# Fitting an antibody to an acidic surface with an exposed aromatic patch

The site on this DUF5076 domain-containing protein from Geodermatophilaceae posed a mixed chemical problem. Its helices carried glutamates, which are costly to strip of water, beside a phenylalanine, a proline and a tyrosine, whose rings favour burial.

Target sequence: MASGEYKIKLSRDVGLVLFEWLVQHHEEDWAGVPFTHPGELGALALLTGALEKTMVESFDPRYNELLSAARDRLAPEIEPGQE

Starting antibody Fv: VH: QVQLPESGPRLVKPSETLSLTCSVSGESVNTRRYSWTWIRQHPGKGLEWIGNIDYKGKTYYSPSLKTRLTISIDTSKNQFYLRLNSATAADTAVYYCARAFEAILPNGRHVITIYVWGQGTTVTVSS VL: DIVMTQSPLSLPVTPGEPASISCRSSQSLLLSDDIHALDWYLQKPGQSPQLLIYLYLLPFSGVPDRFSGSGSGTYFTLKISRVEAEDVGVYYCMQSFQEPPTFGQGTKVEIK

Predicted complex (target, then binder):
């Protein structure tokens, strides 16, 4: 499969929240992330780079406000302790 | 409603240490993507960047001041500090603390944008 | 260090008329396609500086539409389409392309 690529579409909110999580863990050298194989780390690093190339919000000084709003919109409606 | 009041002695004698505190309200000093900046403005002149400390505690200093300069952060007091040793009359200025944002650009490069400023405090170095 | 040179240094204006301030850098500020590491600040009399335009083109939150930035490479312009009395003060450009960040010497805008 010479063209073994997936194309996915992410909402702006999904991209923003995922990007921040990835960048934060990358900065911490993935400390505390339970990888089962180093290929997983490589995949996350490449995904981070792909998001970096497309994320215009990353240079907005209001980034943290945009991120907070995106997190709130995406947060699941799950009752604490109901499981 | 982030506020960044500067405080410290307004008069410093030559050869002594200029020490300033920036008290941060409205946000934590270790909030991701924020850098904490000192800028000064000499009498009747323009603006000069002094240095930054980022949310991970890494410092960046103006080359002309680097040998005399320390910037530090105290997360428990939510403050960051400027310490400039061996003061001279040339250090007389209005000193601003500021919050900067670390922007990540499409090519992965990082730049800072200084966008929240304190009110400034005047420091005079005189014998 | 990158030297930032502003012109003019003093700009008397008449309210309602356009104004333009230029800023020239000693080397290119181009970061990527159409993104330059050049910011504009206004310091109103007796106040701290405030951000107007960042990355040469982008207006900061709450900045009136009459302010716009343009330029490329080493030459940048801040335009005020219709000057108002509240626009008086000293305008600074700043480069963040490389450390240390450096400011232009300022352009004082005042009413004729």
């Amino acid at each position: 499969m010479a063209s073994g690529e997936y194309k996915i579409k992410l909402s702006r909110d999904v991209g923003l929240v995922l990007f921040e999580w990835l960048v934060q863990h990358h900065e911490e050298d993935w400390a505390g992330v339970p990888f089962t194989h180093p290929g997983e780390l490589g995949a996350l690093a490449l995904l981070t780079g792909a998001l970096e190339k497309t994320m215009v919000e990353s240079f907005d000084p209001r980034y943290n406000e945009l991120l907070s709003a995106a997190r709130d919109r995406l947060a699941p409606e799950i009752e604490p302790g109901q499981e | 409603q982030v506020q960044l009041p500067e405080s410290g002695p307004r008069l410093v004698k030559p050869s002594e240490t200029l020490s300033l505190t920036c008290s941060v309200s409205g946000e934590s000093v270790n909030t991701r993507r924020y850098s904490w900046t000192w800028i000064r403005q000499h009498p009747g002149k323009g603006l000069e960047w002094i240095g930054n400390i980022d949310y991970k505690g890494k410092t960046y200093y103006s080359p002309s001041l680097k040998t005399r300069l320390t910037i530090s952060i105290d997360t428990s007091k939510n403050q960051f500090y400027l310490r400039l040793n061996s003061a001279t009359a040339a250090d007389t200025a209005v000193y601003y603390c500021a919050r900067a944002f670390e922007a990540i650009l499409p090519n992965g490069r990082h730049v800072i944008t200084i966008y929240v400023w304190g009110q400034g405090t005047t420091v005079t170095v005189s014998s | 260090d990158i030297v930032m040179t502003q012109s003019p240094l003093s700009l008397p204006v008449t309210p309602g008329e356009p104004a333009s301030i230029s800023c020239r850098s000693s080397q290119s500020l181009l970061l990527s396609d159409d993104i330059h590491a050049l910011d504009w600040y206004l310091q109103k009399p007796g106040q701290s500086p405030q951000l107007l335009i960042y990355l040469y083109l982008l207006p900061f939150s709450g900045v009136p539409d009459r302010f716009s930035g343009s330029g490329s490479g080493t030459y940048f312009t801040l335009k005020i389409s219709r000057v108002e009395a509240e626009d008086v003060g000293v305008y600074y450009c700043m480069q963040s392309f490389q450390e240390p960040p450096t400011f232009g010497q300022g352009t004082k805008v005042e009413i004729k």

All structures and binding effects were computed predictions, not measurements. Binder residues are marked heavy or light and numbered sequentially along each chain; all others belong to the target. Each round was compared with the working design, the best so far.

## The binder loops around target Phe59 and Glu27

Round 1 paired heavy A103H, at an alanine resting on target Phe59, with heavy G108N, at a glycine without steady contact. The predicted consequence for complex formation was a loss. No reliable pose emerged, so crowding by histidine was only a possible cause.

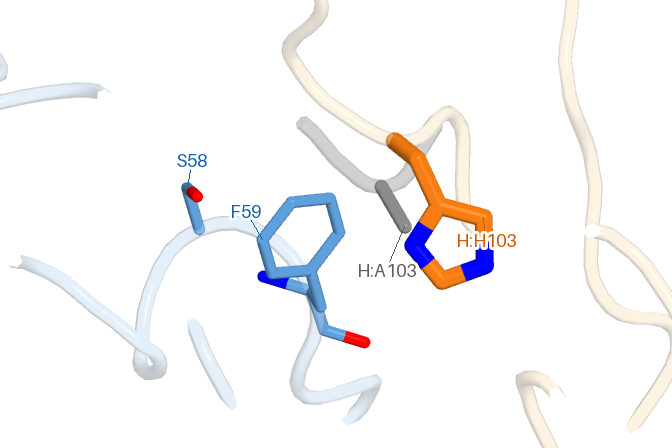
Heavy A103H near target Ser58 and Phe59, with the old side chain gray, the new one orange and target residues blue. The close-ups each come from a single predicted structure, whose polar contacts are dashed; the text follows the consensus of the predictions, so the two can differ.

Round 2 tried light S32E, at a CDR-L1 serine with no lasting target contact. Predicted interaction was essentially unaffected. The variant could not be placed confidently.

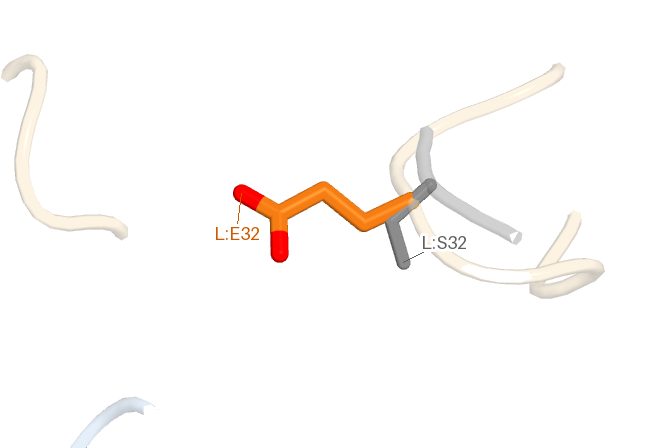
Light S32E laid onto the earlier pose, with no target residue close enough to draw.

Round 3 combined heavy F101Y and L105Y in CDR-H3. The phenylalanine had covered target Phe59, Asp60, Pro61 and Tyr63, and the leucine had touched Phe59. The swaps had little effect on predicted binding. Both tyrosines seemed tolerated, though their placement was uncertain.

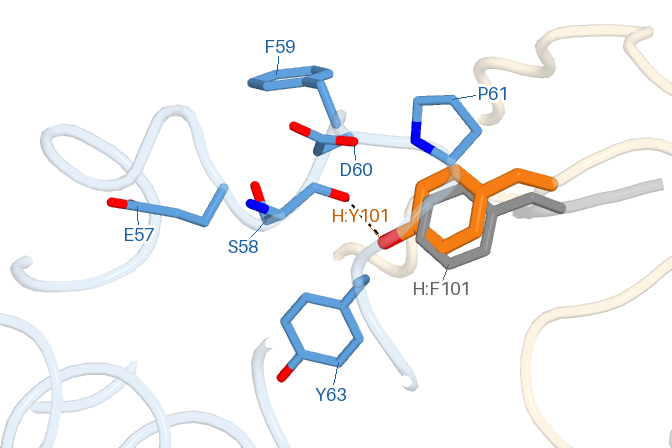
Heavy F101Y beside target Phe59, Asp60, Pro61 and Tyr63.

Round 4 joined heavy L105M, at that Phe59 contact, to heavy R32S. This CDR-H1 arginine had formed salt bridges with target Glu20 and Glu27, leaned on Gln24 and made a backbone hydrogen bond to Asn64. The modelled outcome was a loss. The pose was unresolved, but removing a positive charge between two acids was a plausible cause.

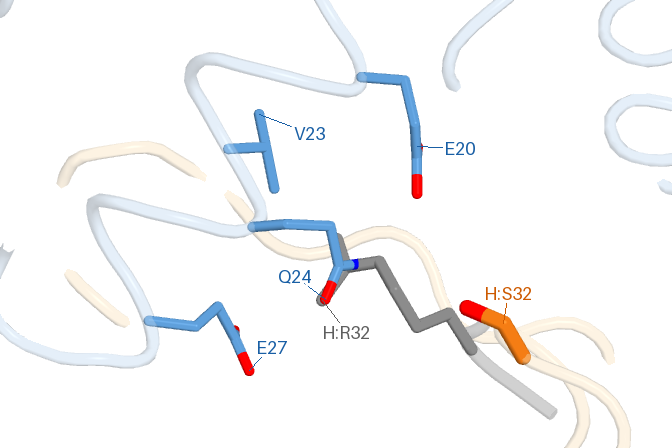
Heavy R32S near target Glu20, Gln24 and Glu27.

Round 5 made light L55F, enlarging a CDR-L2 leucine that lay against target Phe59. Predicted affinity was conserved. No dependable pose showed whether the two rings met.

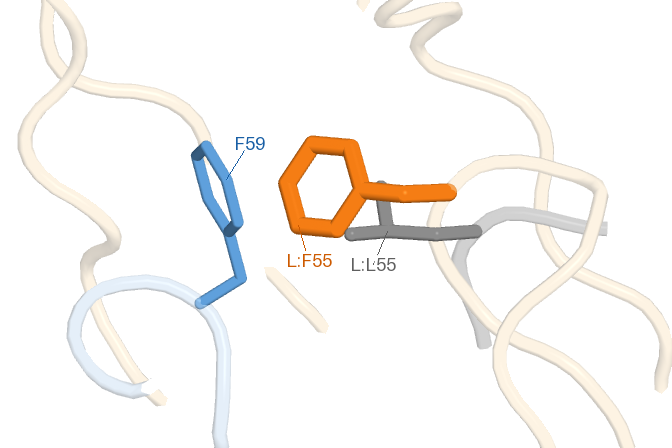
Light L55F beside target Phe59.

Round 6 combined heavy R33K, heavy A103E and light Y54Q. The arginine had paired with target Glu20 and touched Tyr63, the alanine had met Phe59, and the framework tyrosine had covered Phe59 through Pro61. The computed consequence was a loss, with no trustworthy pose. Placing a charge beside Phe59 or removing its aromatic cover might have contributed.

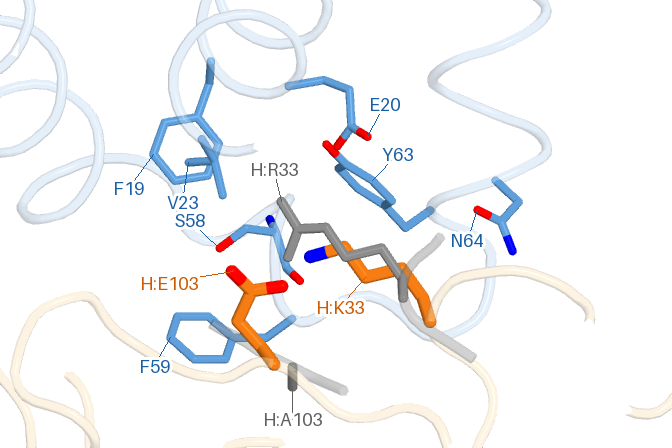
Heavy R33K and A103E near target Glu20, Phe59 and Tyr63.

Round 7 paired heavy Y55E, at a CDR-H2 tyrosine hydrogen-bonded to target Glu27, with heavy E102T, at a residue lacking a steady partner. Predicted interaction was about the same. Although the geometry was uncertain, that hydrogen bond appeared dispensable.

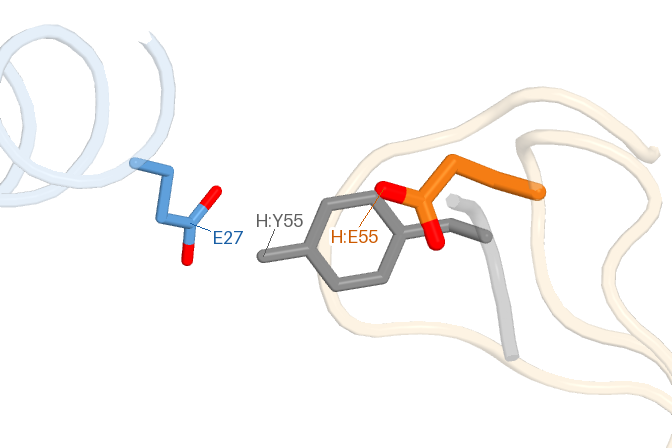
Heavy Y55E near target Glu27.

Round 8 tried heavy F101H, at the ring over target Phe59 and its neighbours, with heavy R109G, which had no stable contact. Predicted binding hardly changed. Histidine kept the packing and hydrogen-bonded to the backbone of Ser58 and Asp60, while heavy Tyr34 lost Asn64. The new bonds may merely have repaid the cost of burying a polar ring.

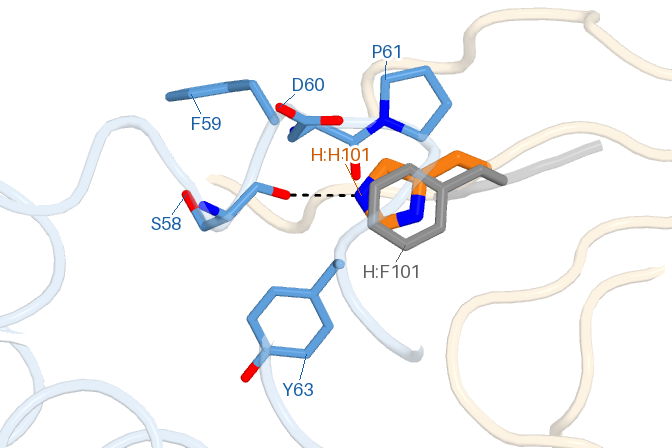
Heavy F101H among target Ser58, Phe59, Asp60, Pro61 and Tyr63.

Round 9 combined heavy R32Q, at the arginine bridging target Glu20 and Glu27, with light L58I and F60Y, whose original residues had grazed Phe59 and rested on Pro61, respectively. The modelled outcome was a loss. No pose was convincing, but the missing charge was again a suspect.

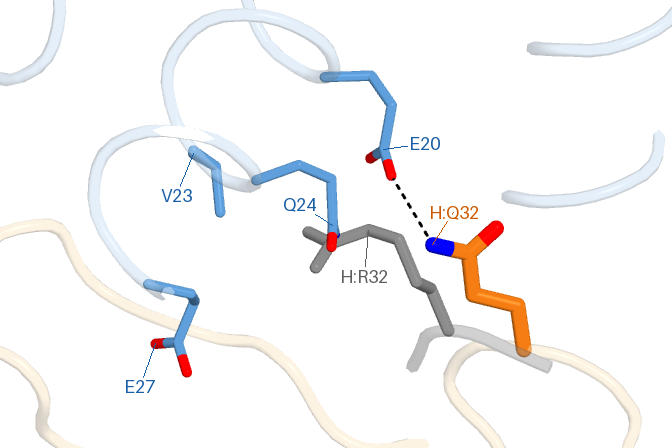
Heavy R32Q near target Glu20, Gln24 and Glu27.

## CDR-L1, CDR-H3 and the helix bearing target Glu52

Round 10 introduced light I35K, at an isoleucine that had only brushed target Phe59. Predicted affinity was greatly improved, and this became the working design. Lysine lay against Phe59, formed a salt bridge with Glu52 and hydrogen-bonded to the backbone of Glu52 and Met55. Its amine probably suited the exposed carbonyls at the helix end. CDR-H3 also gained contacts with target Val23, Gly49 and Phe59.

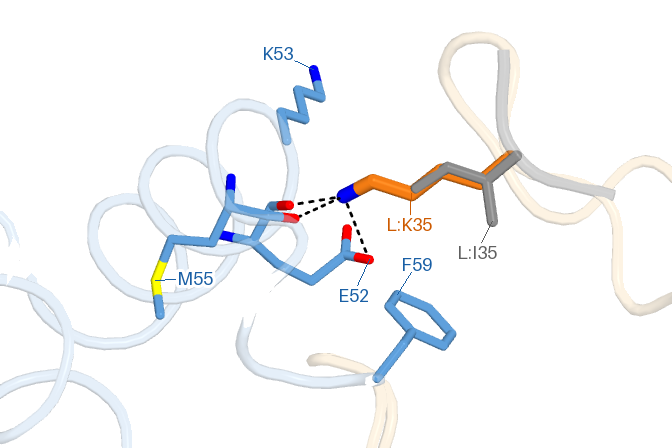
Light I35K near target Glu52, Lys53, Met55 and Phe59, with the old binder laid onto the new pose.

Round 11 combined heavy T31R, Y34S and L105K. The threonine had grazed target Asn64, the tyrosine had packed against it, and the leucine had touched Phe59. The predicted consequence was no real difference. Arginine took over the Asn64 contact and lysine traded Phe59 for a salt bridge with Glu52, so gains and losses may have cancelled.

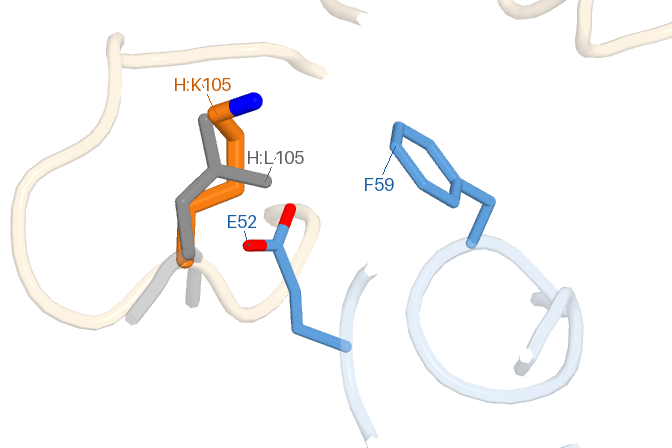
Heavy L105K near target Glu52 and Phe59.

Round 12 paired heavy P106L, at a proline against target Thr48, Gly49 and Glu52, with light D33E, at an aspartate just reaching Lys53. Predicted interaction was favoured, and both swaps were carried forward. Leucine reached His26, kept Thr48 and Glu52, and made a backbone hydrogen bond to Glu52, plausibly using the amide hydrogen that proline lacks. Light Glu33 still only skimmed Lys53, and light Lys35 lost its salt bridge but bonded to the Lys53 backbone. Neither swap was tested alone.

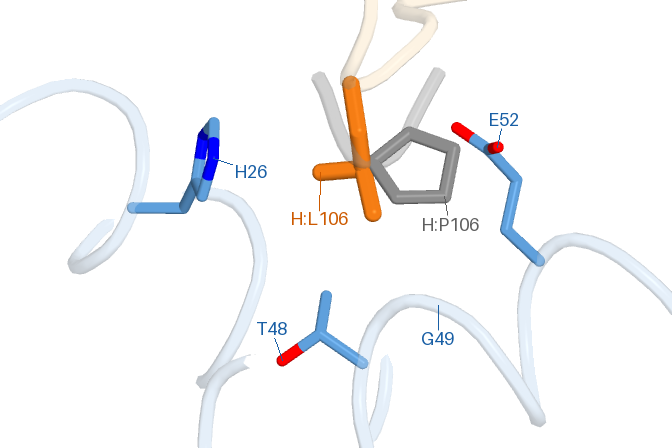
Heavy P106L near target His26, Thr48, Gly49 and Glu52.

## The surface from target Val56 to Pro61

Round 13 combined heavy L105D, light Y54S and light F60W. The leucine had touched target Phe59, the tyrosine had covered Phe59 through Pro61 and hydrogen-bonded to Asp60, and the phenylalanine had met Pro61. The swaps severely impaired predicted binding and left no reliable pose. Small polar groups probably made poor cover for this patch.

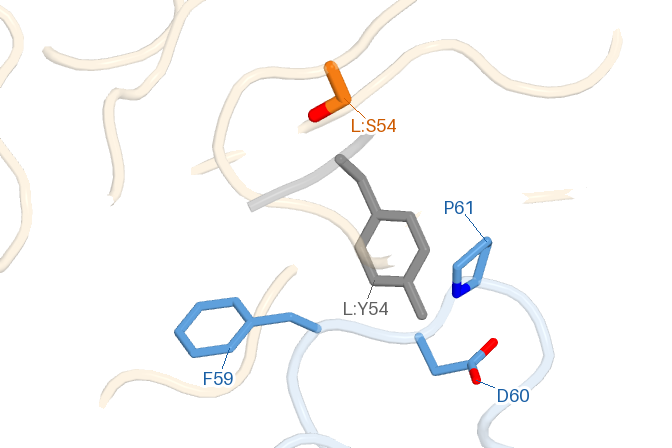
Light Y54S beside target Phe59, Asp60 and Pro61.

Round 14 tried heavy Y34S, heavy L105Q and light L58G, at residues that had brushed target Asn64, touched Phe59 and rested on Val56, respectively. The modelled outcome was a loss. Glutamine still met Phe59, but serine and glycine held no steady contacts. Since heavy Y34S had been tolerated in round 11, uncovering Val56 or putting a more polar group against Phe59 seemed likelier causes.

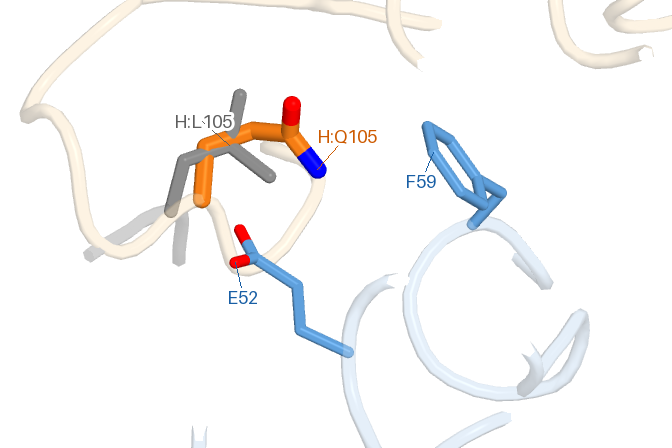
Heavy L105Q near target Glu52 and Phe59.

## The heavy chain between target Glu27 and Tyr63

Round 15 paired heavy R32K, at the bridge to target Glu20 and Glu27, with heavy F101T, at the ring covering Ser58 through Pro61 and Tyr63. Predicted affinity was badly compromised. Lysine kept only the backbone bond to Asn64, and threonine reached only Pro61. Charge alone apparently could not replace arginine's broad, forked head, though the missing ring may have mattered as much.

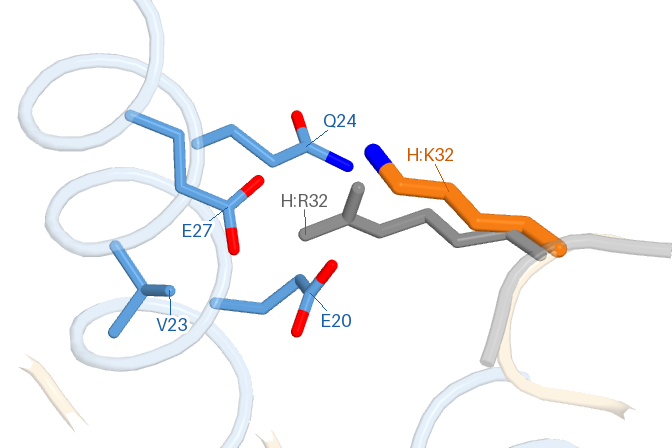
Heavy R32K near target Glu20, Gln24 and Glu27.

Round 16 made heavy Y55D, at a tyrosine that by then scarcely reached target Glu27. The computed consequence was no real difference. Aspartate found no steady partner, consistent with a peripheral position.

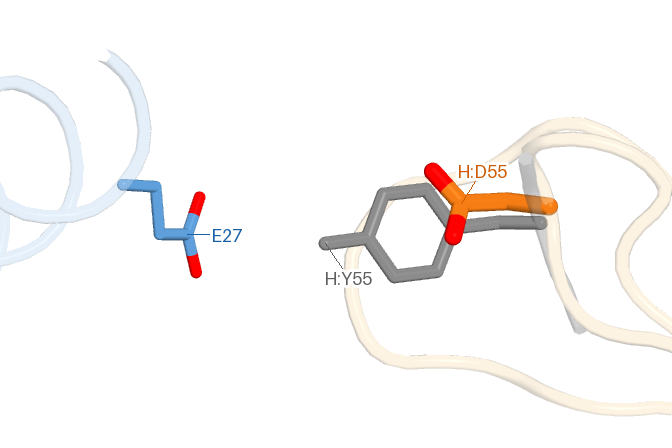
Heavy Y55D near target Glu27.

Round 17 combined heavy R32H and F101Y, at the same bridge and ring as round 15, with light K35L. That lysine had bonded to the backbone of target Lys53 and Met55 and touched Val56 and Phe59. Predicted interaction was strongly disfavoured. Histidine lost both salt bridges and leucine kept only Phe59. Tyrosine preserved the ring's packing and had been tolerated earlier, so the lost polar contacts were the likelier cause.

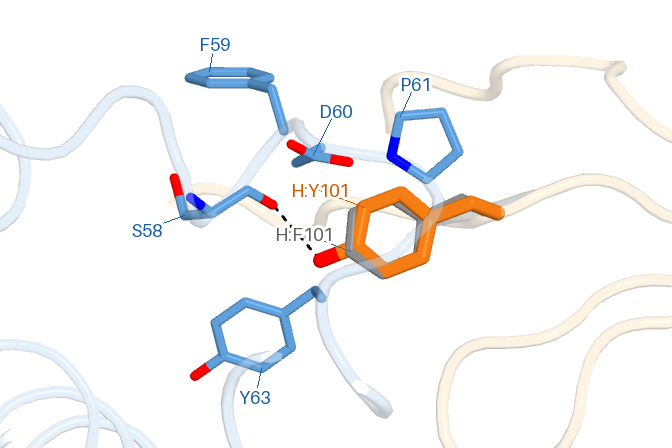
Heavy F101Y among target Ser58, Phe59, Asp60, Pro61 and Tyr63.

Round 18 combined heavy I104V, heavy Y115D and light A37V. The isoleucine had touched target Val23 and Glu27, the tyrosine had rested on Pro61, and the alanine had no steady contact. The swaps improved predicted binding, and all were kept. Heavy Val104 nestled among Phe19, Val23, Ser58 and Tyr63, bonding backbone to backbone with Ser58. Heavy Asp115 still met Pro61, light Val37 grazed Phe59, and heavy Arg33 gained a salt bridge with Glu27. The shorter side chain may have let CDR-H3 seat better, but no swap could be credited alone.

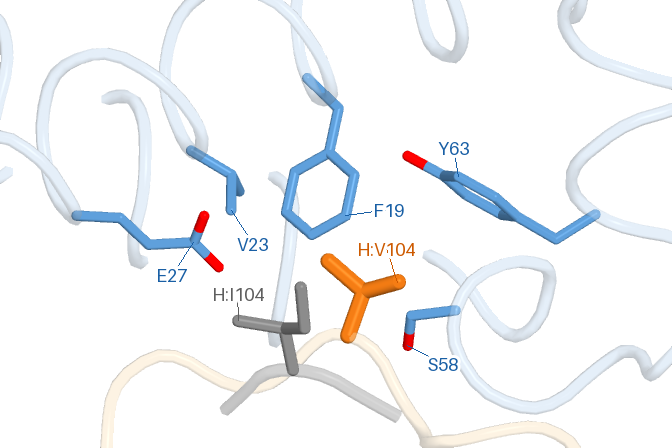
Heavy I104V near target Phe19, Val23, Glu27, Ser58 and Tyr63.

## The whole interface

The best design carried heavy I104V, P106L and Y115D with light D33E, I35K and A37V. Its predicted binding was far better than at the start, and its interface was modelled with moderate confidence.

Final sequence: VH: QVQLPESGPRLVKPSETLSLTCSVSGESVNTRRYSWTWIRQHPGKGLEWIGNIDYKGKTYYSPSLKTRLTISIDTSKNQFYLRLNSATAADTAVYYCARAFEAVLLNGRHVITIDVWGQGTTVTVSS VL: DIVMTQSPLSLPVTPGEPASISCRSSQSLLLSEDKHVLDWYLQKPGQSPQLLIYLYLLPFSGVPDRFSGSGSGTYFTLKISRVEAEDVGVYYCMQSFQEPPTFGQGTKVEIK

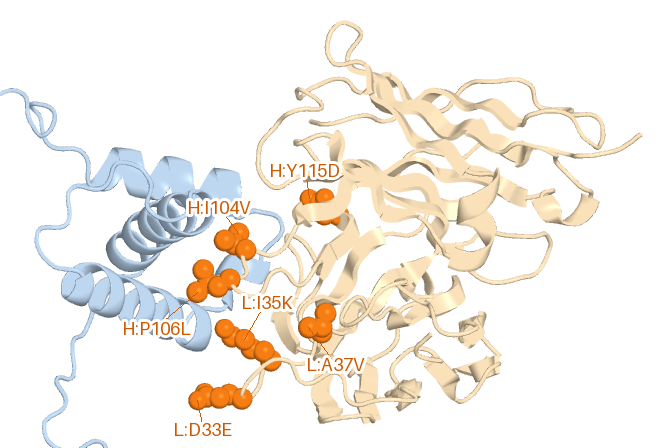
The final complex, with the target pale blue, the binder pale orange and changed side chains as orange spheres.

The predictions favoured a nonpolar cover over target Phe59 and Pro61, flanked by well-placed positive groups. The clearest preference was lysine at light 35, bonding to the backbone around Glu52 and Met55. Arginines at heavy 32 and 33 paired with Glu20 and Glu27. The cover drew on a ring at heavy 101, tyrosine at light 54 and a small residue at heavy 103, with light Leu58 extending it to Val56. Valine at heavy 104 and leucine at heavy 106 were favoured within their combinations, while heavy 55 mattered little.

The predictions argued against replacing heavy Arg32, even with lysine, removing the rings at heavy 101 or light 54, and putting larger polar groups at heavy 103, although each warning came from swaps made together with others.